Client: An arginine stands in a loop of this site, in a neighbourhood rich in aromatic side chains. The target is beta-lactamase: MKLAENLYVYEWTNYFENNCNSFFIGGTVGALVDPGLSAHLPDLLKRMSKDGIRKEDIQFVINTHSHPDHYEASALFDSSQVKIALSEIELEFMKGPGAYLYQLFGLKAPVVDVNLPLKEGEVQLGRETFQISIVPGHSPGSIGLYWPAKKALFPGDVIFQMNVGRSDFPGGDSKLLKESIRSLSKLDVEYLLPGHMGMVTGRANVKKNFEKVIEGIFPYL

My starting design is a 90-residue minibinder: MDARDILEFAKNNAIDAIYTLFYLVKNKGKPPKFIDPEIAEELLERAKKLLEEVEDILESGDEKKFDRNHKRLDKEARKLQKEVYKLFKR

Co-folded model of the target and the binder:
């Protein structure tokens, strides 16, 4: 579904099957954010095709973190033709505890040639500039991907609509998660595009969502 | 936060529990031996019932129902969340 010029959203609404929300950034960028599980990639590509987006239009696969429901399908992209991104911290995490989470859910950790390792700071994709924040707590190398031109934030599983990501899996830390959410709350966000649950649109609504999460959830983390 | 907000948090906690537990119970992940499938199934059924009740109340739009139920359902959702987290620590 087209949300705005060059911004497409593919929500996963079946809570009885594991997967994530995926997003496509069009124009000169060609980025798929969080491709999900390999079993569901054909459905995602079919939904994208209905919006006029073909697999060949994907120049970047950007992973917010390495959990199976976001990252596994990255293995299905040809790294000679596509830049596959994951943070350096999350790459290191996948050498040990991150792979255990795959085993916990009966999956094999994928073999992915990550040829665009990410760090804190700015990155240019096509003619657009994005900001990468390292936002640990759900996983140690989770990122927030911020697109200033659209005021769009892709927080992965750090913050959702009226919820937060889990911090009890390997590499999780509830104190770091709170710090990461407070850091992201300072951004000027029109579109909050989380890895699960619904979107939050409108600057006032996004600010309210951060405020309610901080007031309502942080005391229990 | 008002009663509606508290019910929205309870709804989302139930959804998170279903999301996690369904994979262990119905999709046959291959959980570690320490995860008891009978406990996981019991928690999944509790999560489904919680979600149904919270959704029915929210869809009613009846603020008196929100006021009467939000504290109890919040407590149930938080207890469910703790039990689900404990399941992965065995």
């Amino acid at each position: 579904m087209k949300l705005a010029e060059n911004l497409y959203v593919y929500e996963w609404t079946n809570y009885f099957e594991n997967n994530c929300n995926s997003f496509f950034i069009g124009g000169t960028v060609g980025a798929l954010v969080d491709p999900g599980l390999s079993a569901h990639l054909p459905d995602l590509l079919k939904r994208m095709s209905k919006d006029g987006i073909r697999k060949e239009d994907i120049q970047f696969v950007i992973n917010t973190h390495s959990h199976p429901d976001h990252y596994e399908a990255s293995a299905l992209f040809d790294s000679s033709q596509v830049k596959i991104a994951l943070s350096e911290i999350e790459l290191e995490f996948m050498k040990g505890p991150g792979a255990y989470l795959y085993q916990l859910f009966g999956l094999k950790a994928p073999v992915v040639d990550v040829n665009l390792p990410l760090k804190e700071g700015e990155v240019q994709l096509g003619r657009e500039t994005f900001q990468i924040s390292i936002v640990p707590g759900h996983s140690p190398g989770s990122i927030g991907l911020y697109w200033p031109a659209k005021k769009a934030l892709f927080p992965g599983d750090v913050i959702f609509q009226m919820n937060v990501g889990r911090s009890d899996f390997p590499g999780g830390d509830s104190k770091l998660l709170k710090e990461s959410i407070r850091s992201l709350s300072k951004l000027d966000v029109e579109y909050l595009l989380p890895g699960h649950m619904g979107m939050v649109t409108g600057r006032a609504n996004v600010k309210k969502n951060f405020e309610k999460v901080i007031e309502g959830i942080f005391p229990y983390l | 936060m008002d009663a509606r907000d508290i019910l929205e948090f309870a709804k989302n906690n139930a959804i998170d529990a279903i999301y996690t537990l369904f994979y262990l119970v119905k999709n046959k992940g291959k959980p570690p031996k320490f995860i008891d499938p009978e406990i996981a199934e019991e928690l999944l059924e509790r999560a489904k019932k919680l979600l149904e009740e919270v959704e029915d109340i929210l869809e009613s739009g009846d603020e008196k129902k929100f006021d009467r139920n939000h504290k109890r359902l919040d407590k149930e959702a938080r207890k469910l969340q703790k039990e689900v987290y404990k399941l992965f620590k065995r």

How do they meet?

Consultant: Every structure and binding effect here comes from computation, and none from measurement. The binder's first helix runs from target Met162 and Lys212, past that arginine, Arg166, to target Phe16 and Phe105. The following loop reaches target Leu104, and the third helix meets target Asp168, Phe169 and Tyr220. Each mutant is compared with the reference, the best design so far.

Client: Would F22Y with Y85F likely compromise the binder's hold?

Consultant: Unlikely; the predicted hold stays about the same, so the reference stands. With an added hydroxyl, binder residue 22 in the first helix shifts from target Phe16 to the polar Glu17 and Asn18. Residue 85, in the third helix, keeps target Asp168 but leaves Arg166.

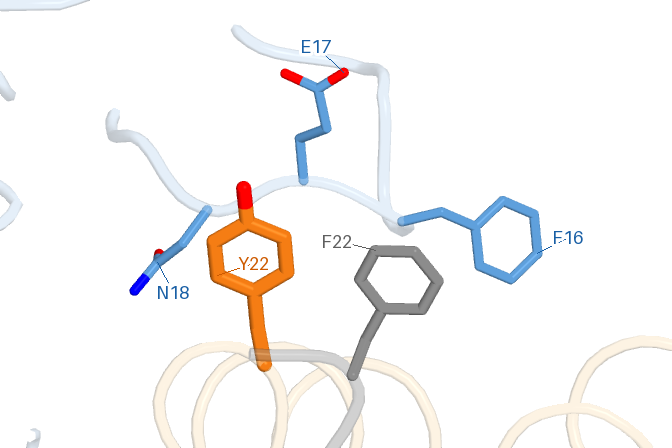
F22Y beside target Phe16, Glu17 and Asn18, with the old side chain gray, the new one orange and the target blue. These views use one predicted model apiece and draw its polar contacts as dashes; the text follows the consensus of the predictions, so the two can differ.

Client: Is binding impaired by M1N, K30H and P32R?

Consultant: Yes, predicted binding is badly impaired, and we drop them. The binder's first residue leaves target Gly216. In its loop, His30 gains target Leu104, but Arg32 loses the contact proline had there. Swapping two nonpolar contacts for unengaged polar groups may explain the fall.

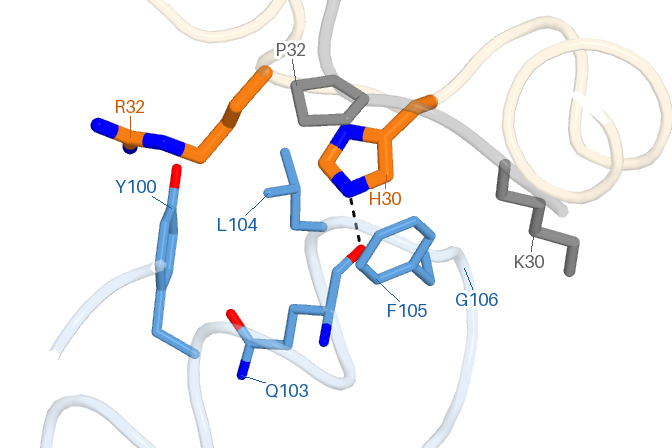
K30H and P32R near target Gln103, Leu104 and Phe105.

Client: Do E8L and P32M weaken or strengthen binding?

Consultant: Neither; the prediction is about steady, so neither is kept. Binder Met32 retains target Leu104, suggesting another nonpolar residue can stand in for proline. In the first helix, Leu8 settles against target Met162, which glutamate only grazes, but neighbouring Phe9 loses several contacts.

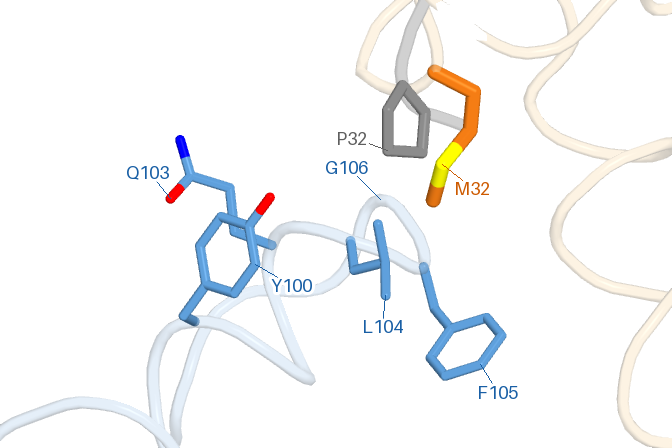
P32M near target Gln103, Leu104 and Phe105.

Client: Which way does affinity move with D16G, I18A and Y85H?

Consultant: Downward, as modelled, so we discard them. Binder Gly16 gives up aspartate's contact with target Arg166, Ala18 still reaches target Phe16, and His85 largely withdraws from target Arg166 and Asp168. Glycine also tends to destabilize helices, though no replacement is isolated here.

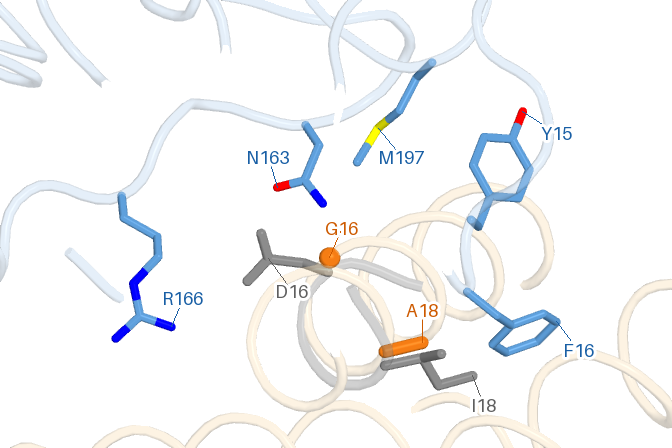
I18A and D16G with target Tyr15, Phe16 and Arg166.

Client: What verdict would you give D5Y, E8P and Y85F?

Consultant: Very unfavourable; predicted binding falls sharply, and the reference stays. Binder Tyr5 keeps touching target Met162 and Lys212 but forfeits aspartate's salt bridge to that lysine. Pro8 hardly contacts the target, yet proline may distort the first helix. Phe85 again keeps only target Asp168; its earlier neutral showing points suspicion at the other two.

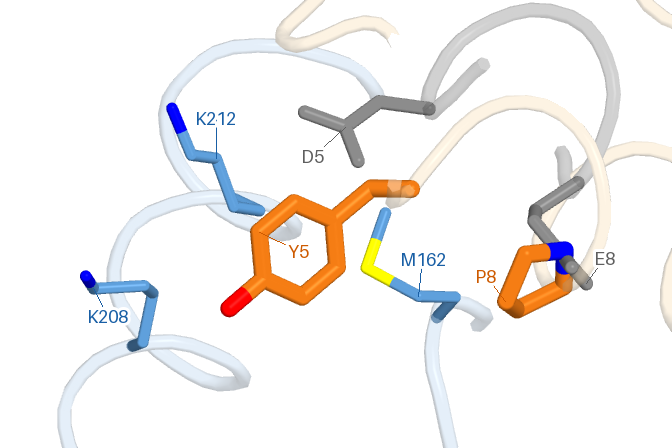
D5Y and E8P near target Met162, Lys208 and Lys212.

Client: Would N12M, K30I and I35L loosen the hold?

Consultant: Unlikely; the computed hold barely changes, and we pass them over. Binder Met12 loses asparagine's hydrogen bonds to the backbone of target Gln161 and Met162, but lies against Met162, Asn163 and Met197, perhaps compensating. In the binder's loop, Ile30 gains a backbone hydrogen bond with target Gln103, while residue 35 stays unengaged.

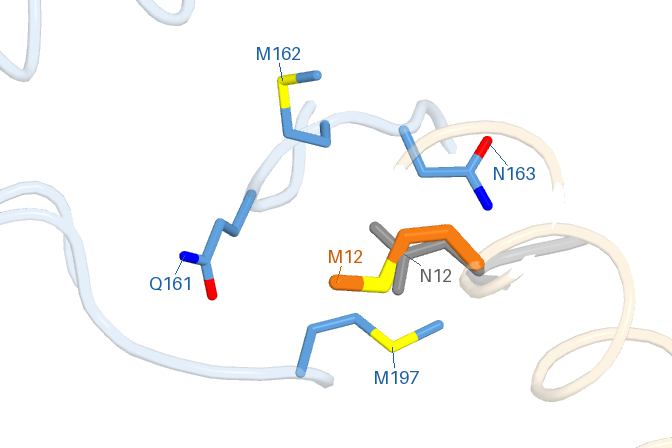
N12M among target Gln161, Met162, Asn163 and Met197.

Client: Do Y19M and F22A impair binding?

Consultant: Not at all; predicted binding is enhanced, making this the reference. Midway along the first helix, binder Met19 keeps tyrosine's contacts with target Tyr15 and His196, while shedding side-chain hydrogen bonds to target Asn18, Asn19 and Asp69. Ala22 still touches target Phe16, and binder Asp16 gains a salt bridge with target Arg166. Removing two bulky rings may let the helix seat more comfortably.

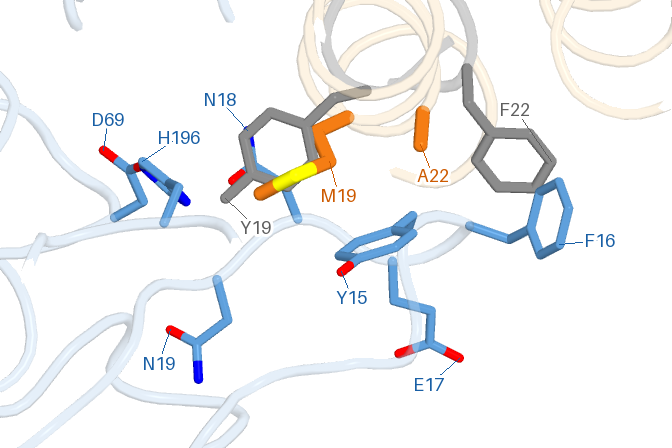
Y19M and F22A with target Tyr15, Phe16, Asn18 and His196.

Client: Do F9E, M19I and Q81M strengthen or weaken it?

Consultant: They weaken predicted binding greatly and are rejected. Binder Phe9 covers target Met162, Lys212, Val213, Gly216 and Ile217; glutamate retains only Ile217. A charge on this largely nonpolar patch is the likeliest cost. Binder Ile19 keeps target Tyr15 and His196 but loses a backbone hydrogen bond to Asn18, and third-helix residue 81 loses its faint contact with target Arg166.

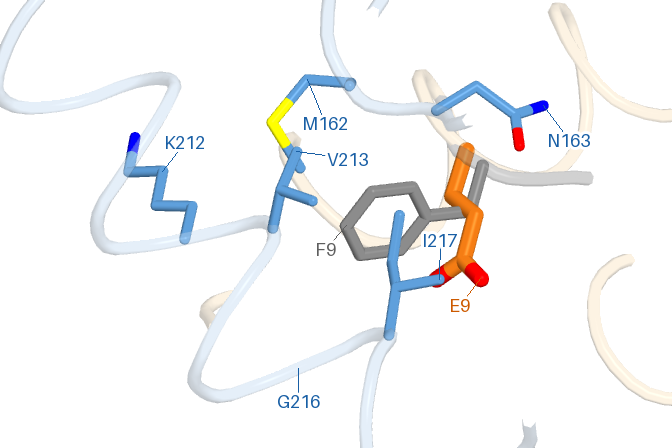
F9E facing target Met162, Val213, Gly216 and Ile217.

Client: Where does affinity go with D16E, P32E and Y85E?

Consultant: Essentially nowhere in the prediction, so the reference holds. Binder Glu16 preserves the salt bridge to target Arg166. Glu32 loses target Leu104, and Glu85 puts like charge beside target Asp168. Both look unhelpful, so the contacts don't fully explain this tolerance.

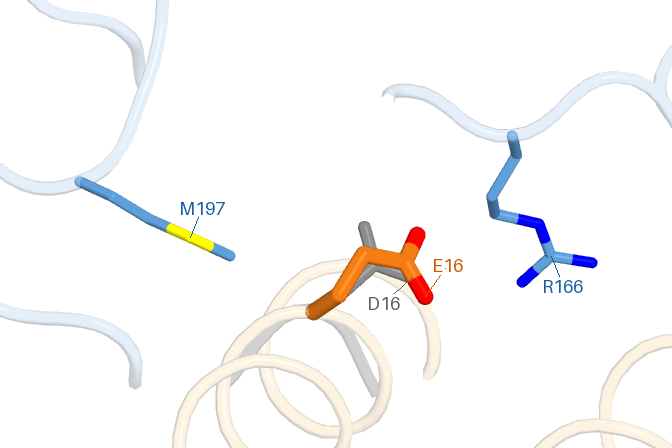
D16E with target Arg166 and Met197.

Client: Your verdict on R4K, R78Q and Y85V?

Consultant: Neutral; modelled binding is about flat, and none is adopted. Binder residue 4 has no lasting contact either way. In the third helix, Gln78 still rests on target Tyr220 and Val85 on target Asp168, so neither the charge nor the ring appears essential.

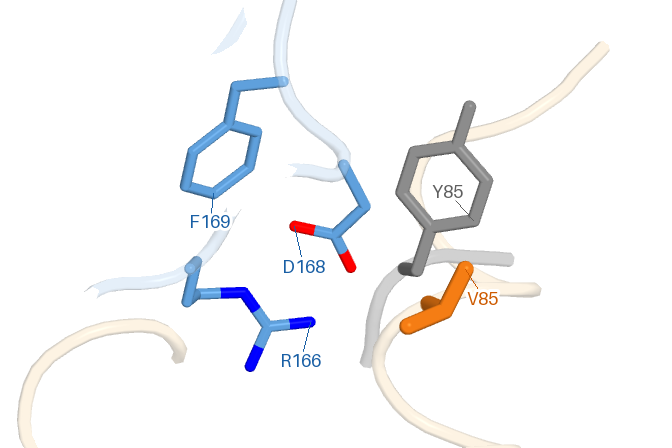
Y85V near target Arg166, Asp168 and Phe169.

Client: Would N12S with A22F likely compromise the hold?

Consultant: Yes, the predicted hold loosens, so we keep the reference. The shorter Ser12 hydrogen-bonds to target Met162 and Asn163 but misses Gln161. Restoring the ring at binder position 22 adds no partner beyond target Phe16, while binder Leu24 and Phe88 lose target Phe105. Either replacement could be responsible.

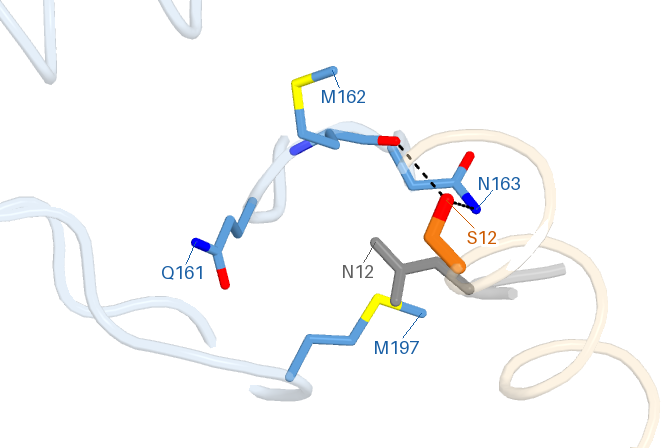
N12S among target Gln161, Met162, Asn163 and Met197.

Client: Is binding impaired by P31F, Q81I and F88S?

Consultant: Yes, impaired in the prediction, and they go no further. In the reference, binder Phe88 on the third helix nestles against target Leu104, Phe105 and Phe169. Serine trades that hydrophobic cluster for a hydrogen bond to target Arg166, probably a poor exchange. Binder Phe31 moves from target Gly106 to Leu104 and Phe105, and Ile81 is unengaged.

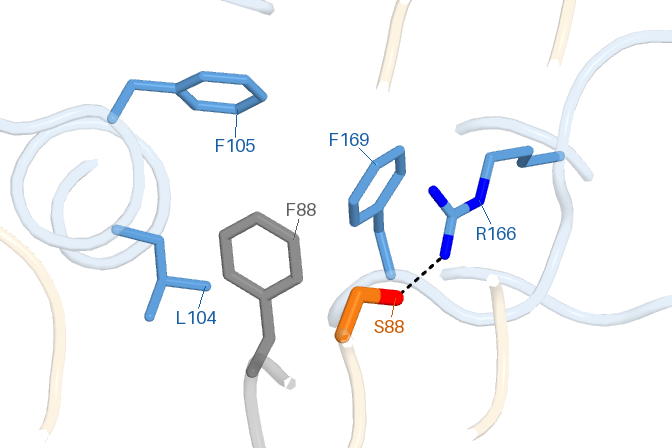
F88S with target Leu104, Phe105, Arg166 and Phe169.

Client: Do N13V, N27D and F88Y weaken or strengthen binding?

Consultant: They weaken it severely in the model, so they are dropped. Two first-helix hydrogen bonds disappear: binder Asn13 to target Asn163, and binder Asn27 to the backbone of target Phe105. Valine has no polar side chain, and aspartate lacks asparagine's donor group. Binder Tyr88 also leaves the hydrophobic cluster, perhaps because its hydroxyl fits poorly.

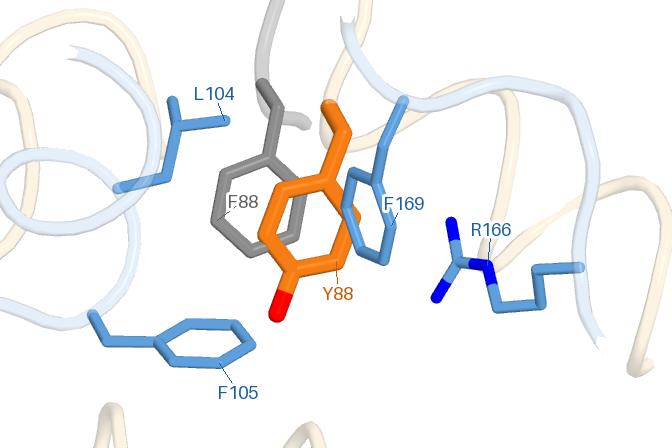
F88Y with target Leu104, Phe105, Arg166 and Phe169.

Client: Which direction does affinity take with D16K and I35Y?

Consultant: Predicted affinity roughly stays put, as does the reference. Binder Lys16 loses the salt bridge but still lies along target Arg166, and hydrogen-bonds to target Asn163 and the Val164 backbone, which may offset the reversed charge. In the binder's loop, Tyr35 loses isoleucine's contact with target Leu104.

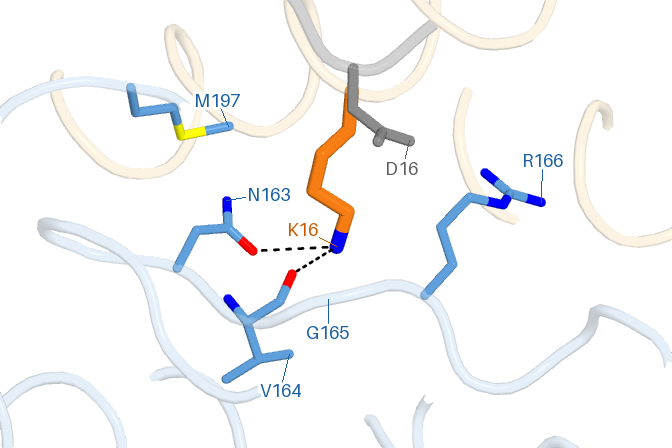
D16K near target Asn163, Val164 and Arg166.

Client: How would you judge K26R with R78Q?

Consultant: Unfavourable; expected binding goes down, so we leave them. Late in the first helix, binder Lys26 hydrogen-bonds to the backbone of target Phe16, whereas arginine merely brushes that residue. Binder Gln78 slips from target Tyr220 this time. Since R78Q appears in an earlier neutral mutant, K26R is the likelier cause.

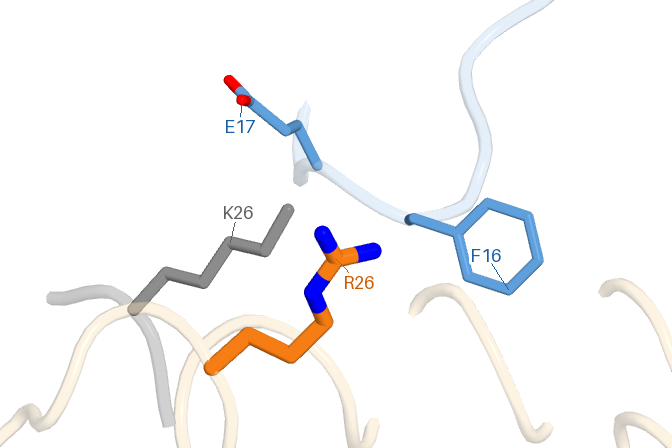
K26R beside target Phe16 and Glu17.

Client: Would K11R, L21T and Y23L likely compromise the hold?

Consultant: Unlikely; the hold is predicted to tighten, and this becomes the reference. All three lie in the first helix, but only residue 23 touches the target steadily. Leucine keeps target Asn18, Leu37, Phe105 and Leu107, giving up tyrosine's contact with Pro68 and hydrogen bond to the Asp69 backbone. Binder Asn27 gains target Leu107. A compact nonpolar side chain may suit this mostly hydrophobic recess, though the other replacements could contribute.

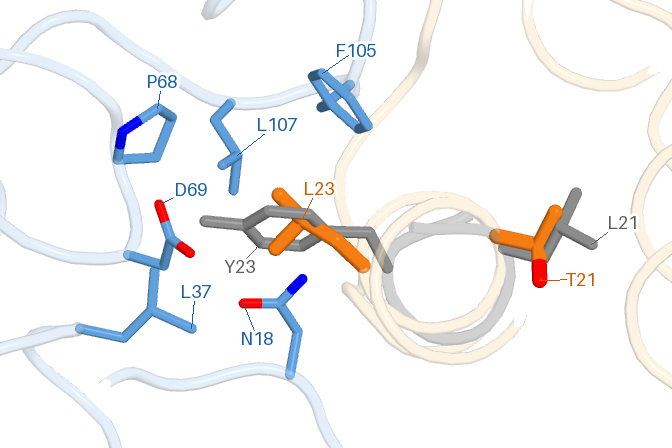
Y23L and L21T with target Asn18, Leu37, Phe105 and Leu107.

Client: Is binding impaired by I18S, P31L and Y85S?

Consultant: No, predicted binding is enhanced, and all three carry forward. Binder Ser18 exchanges packing against target Tyr15 and Phe16 for a hydrogen bond to the Tyr15 backbone. Ser85 similarly swaps packing against target Asp168 and Phe169 for a hydrogen bond to Asp168. In the loop, Leu31 moves from target Gly106 onto Phe105. Each pairing makes chemical sense, but their shares are unknown.

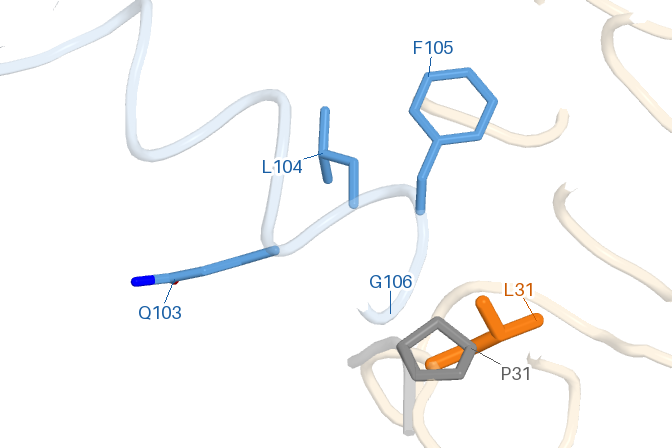
P31L near target Leu104, Phe105 and Gly106.

Client: Which design comes out best overall?

Consultant: This last mutant, predicted to bind far better than the start, with a confidently modelled interface. It carries K11R, I18S, Y19M, L21T, F22A, Y23L, P31L and Y85S: MDARDILEFARNNAIDASMTTALLVKNKGKLPKFIDPEIAEELLERAKKLLEEVEDILESGDEKKFDRNHKRLDKEARKLQKEVSKLFKR

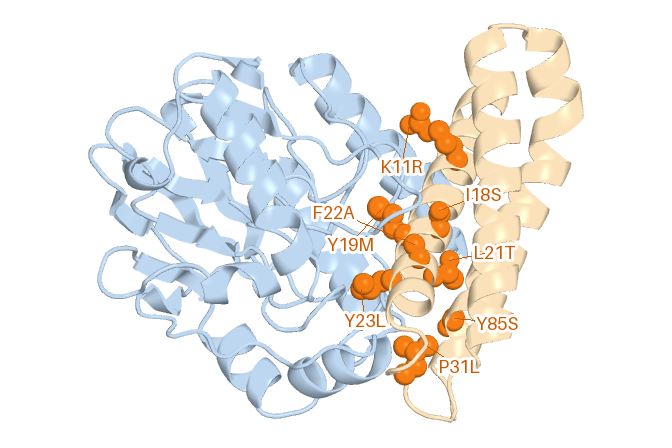
The final complex, target pale blue and binder pale orange, with side chains that differ from the start as orange spheres.

Client: So what does this target want from a binder?

Consultant: Replacements come in groups, so single-position advice is inference. The predictions favor nonpolar cover for target Leu104 and Phe105, supplied by binder Leu23, Leu24, Leu31, Pro32 and Phe88, with Phe9 near target Ile217. Along the target's Tyr15 to Asn18 loop, they favor slimmer residues: serine at binder position 18, methionine at 19 and alanine at 22.

They also favor keeping the binder's polar links: Asp5 to target Lys212, Asn13 to target Asn163 and Asn27 to the target Phe105 backbone. Binder position 16 accepts aspartate, glutamate or lysine beside target Arg166, and 85 tolerates variety, with serine offering a hydrogen bond to target Asp168.

Avoid what accompanies predicted losses: proline or glycine within the first helix, charge at binder position 9, arginine at 26, and serine or tyrosine in place of Phe88.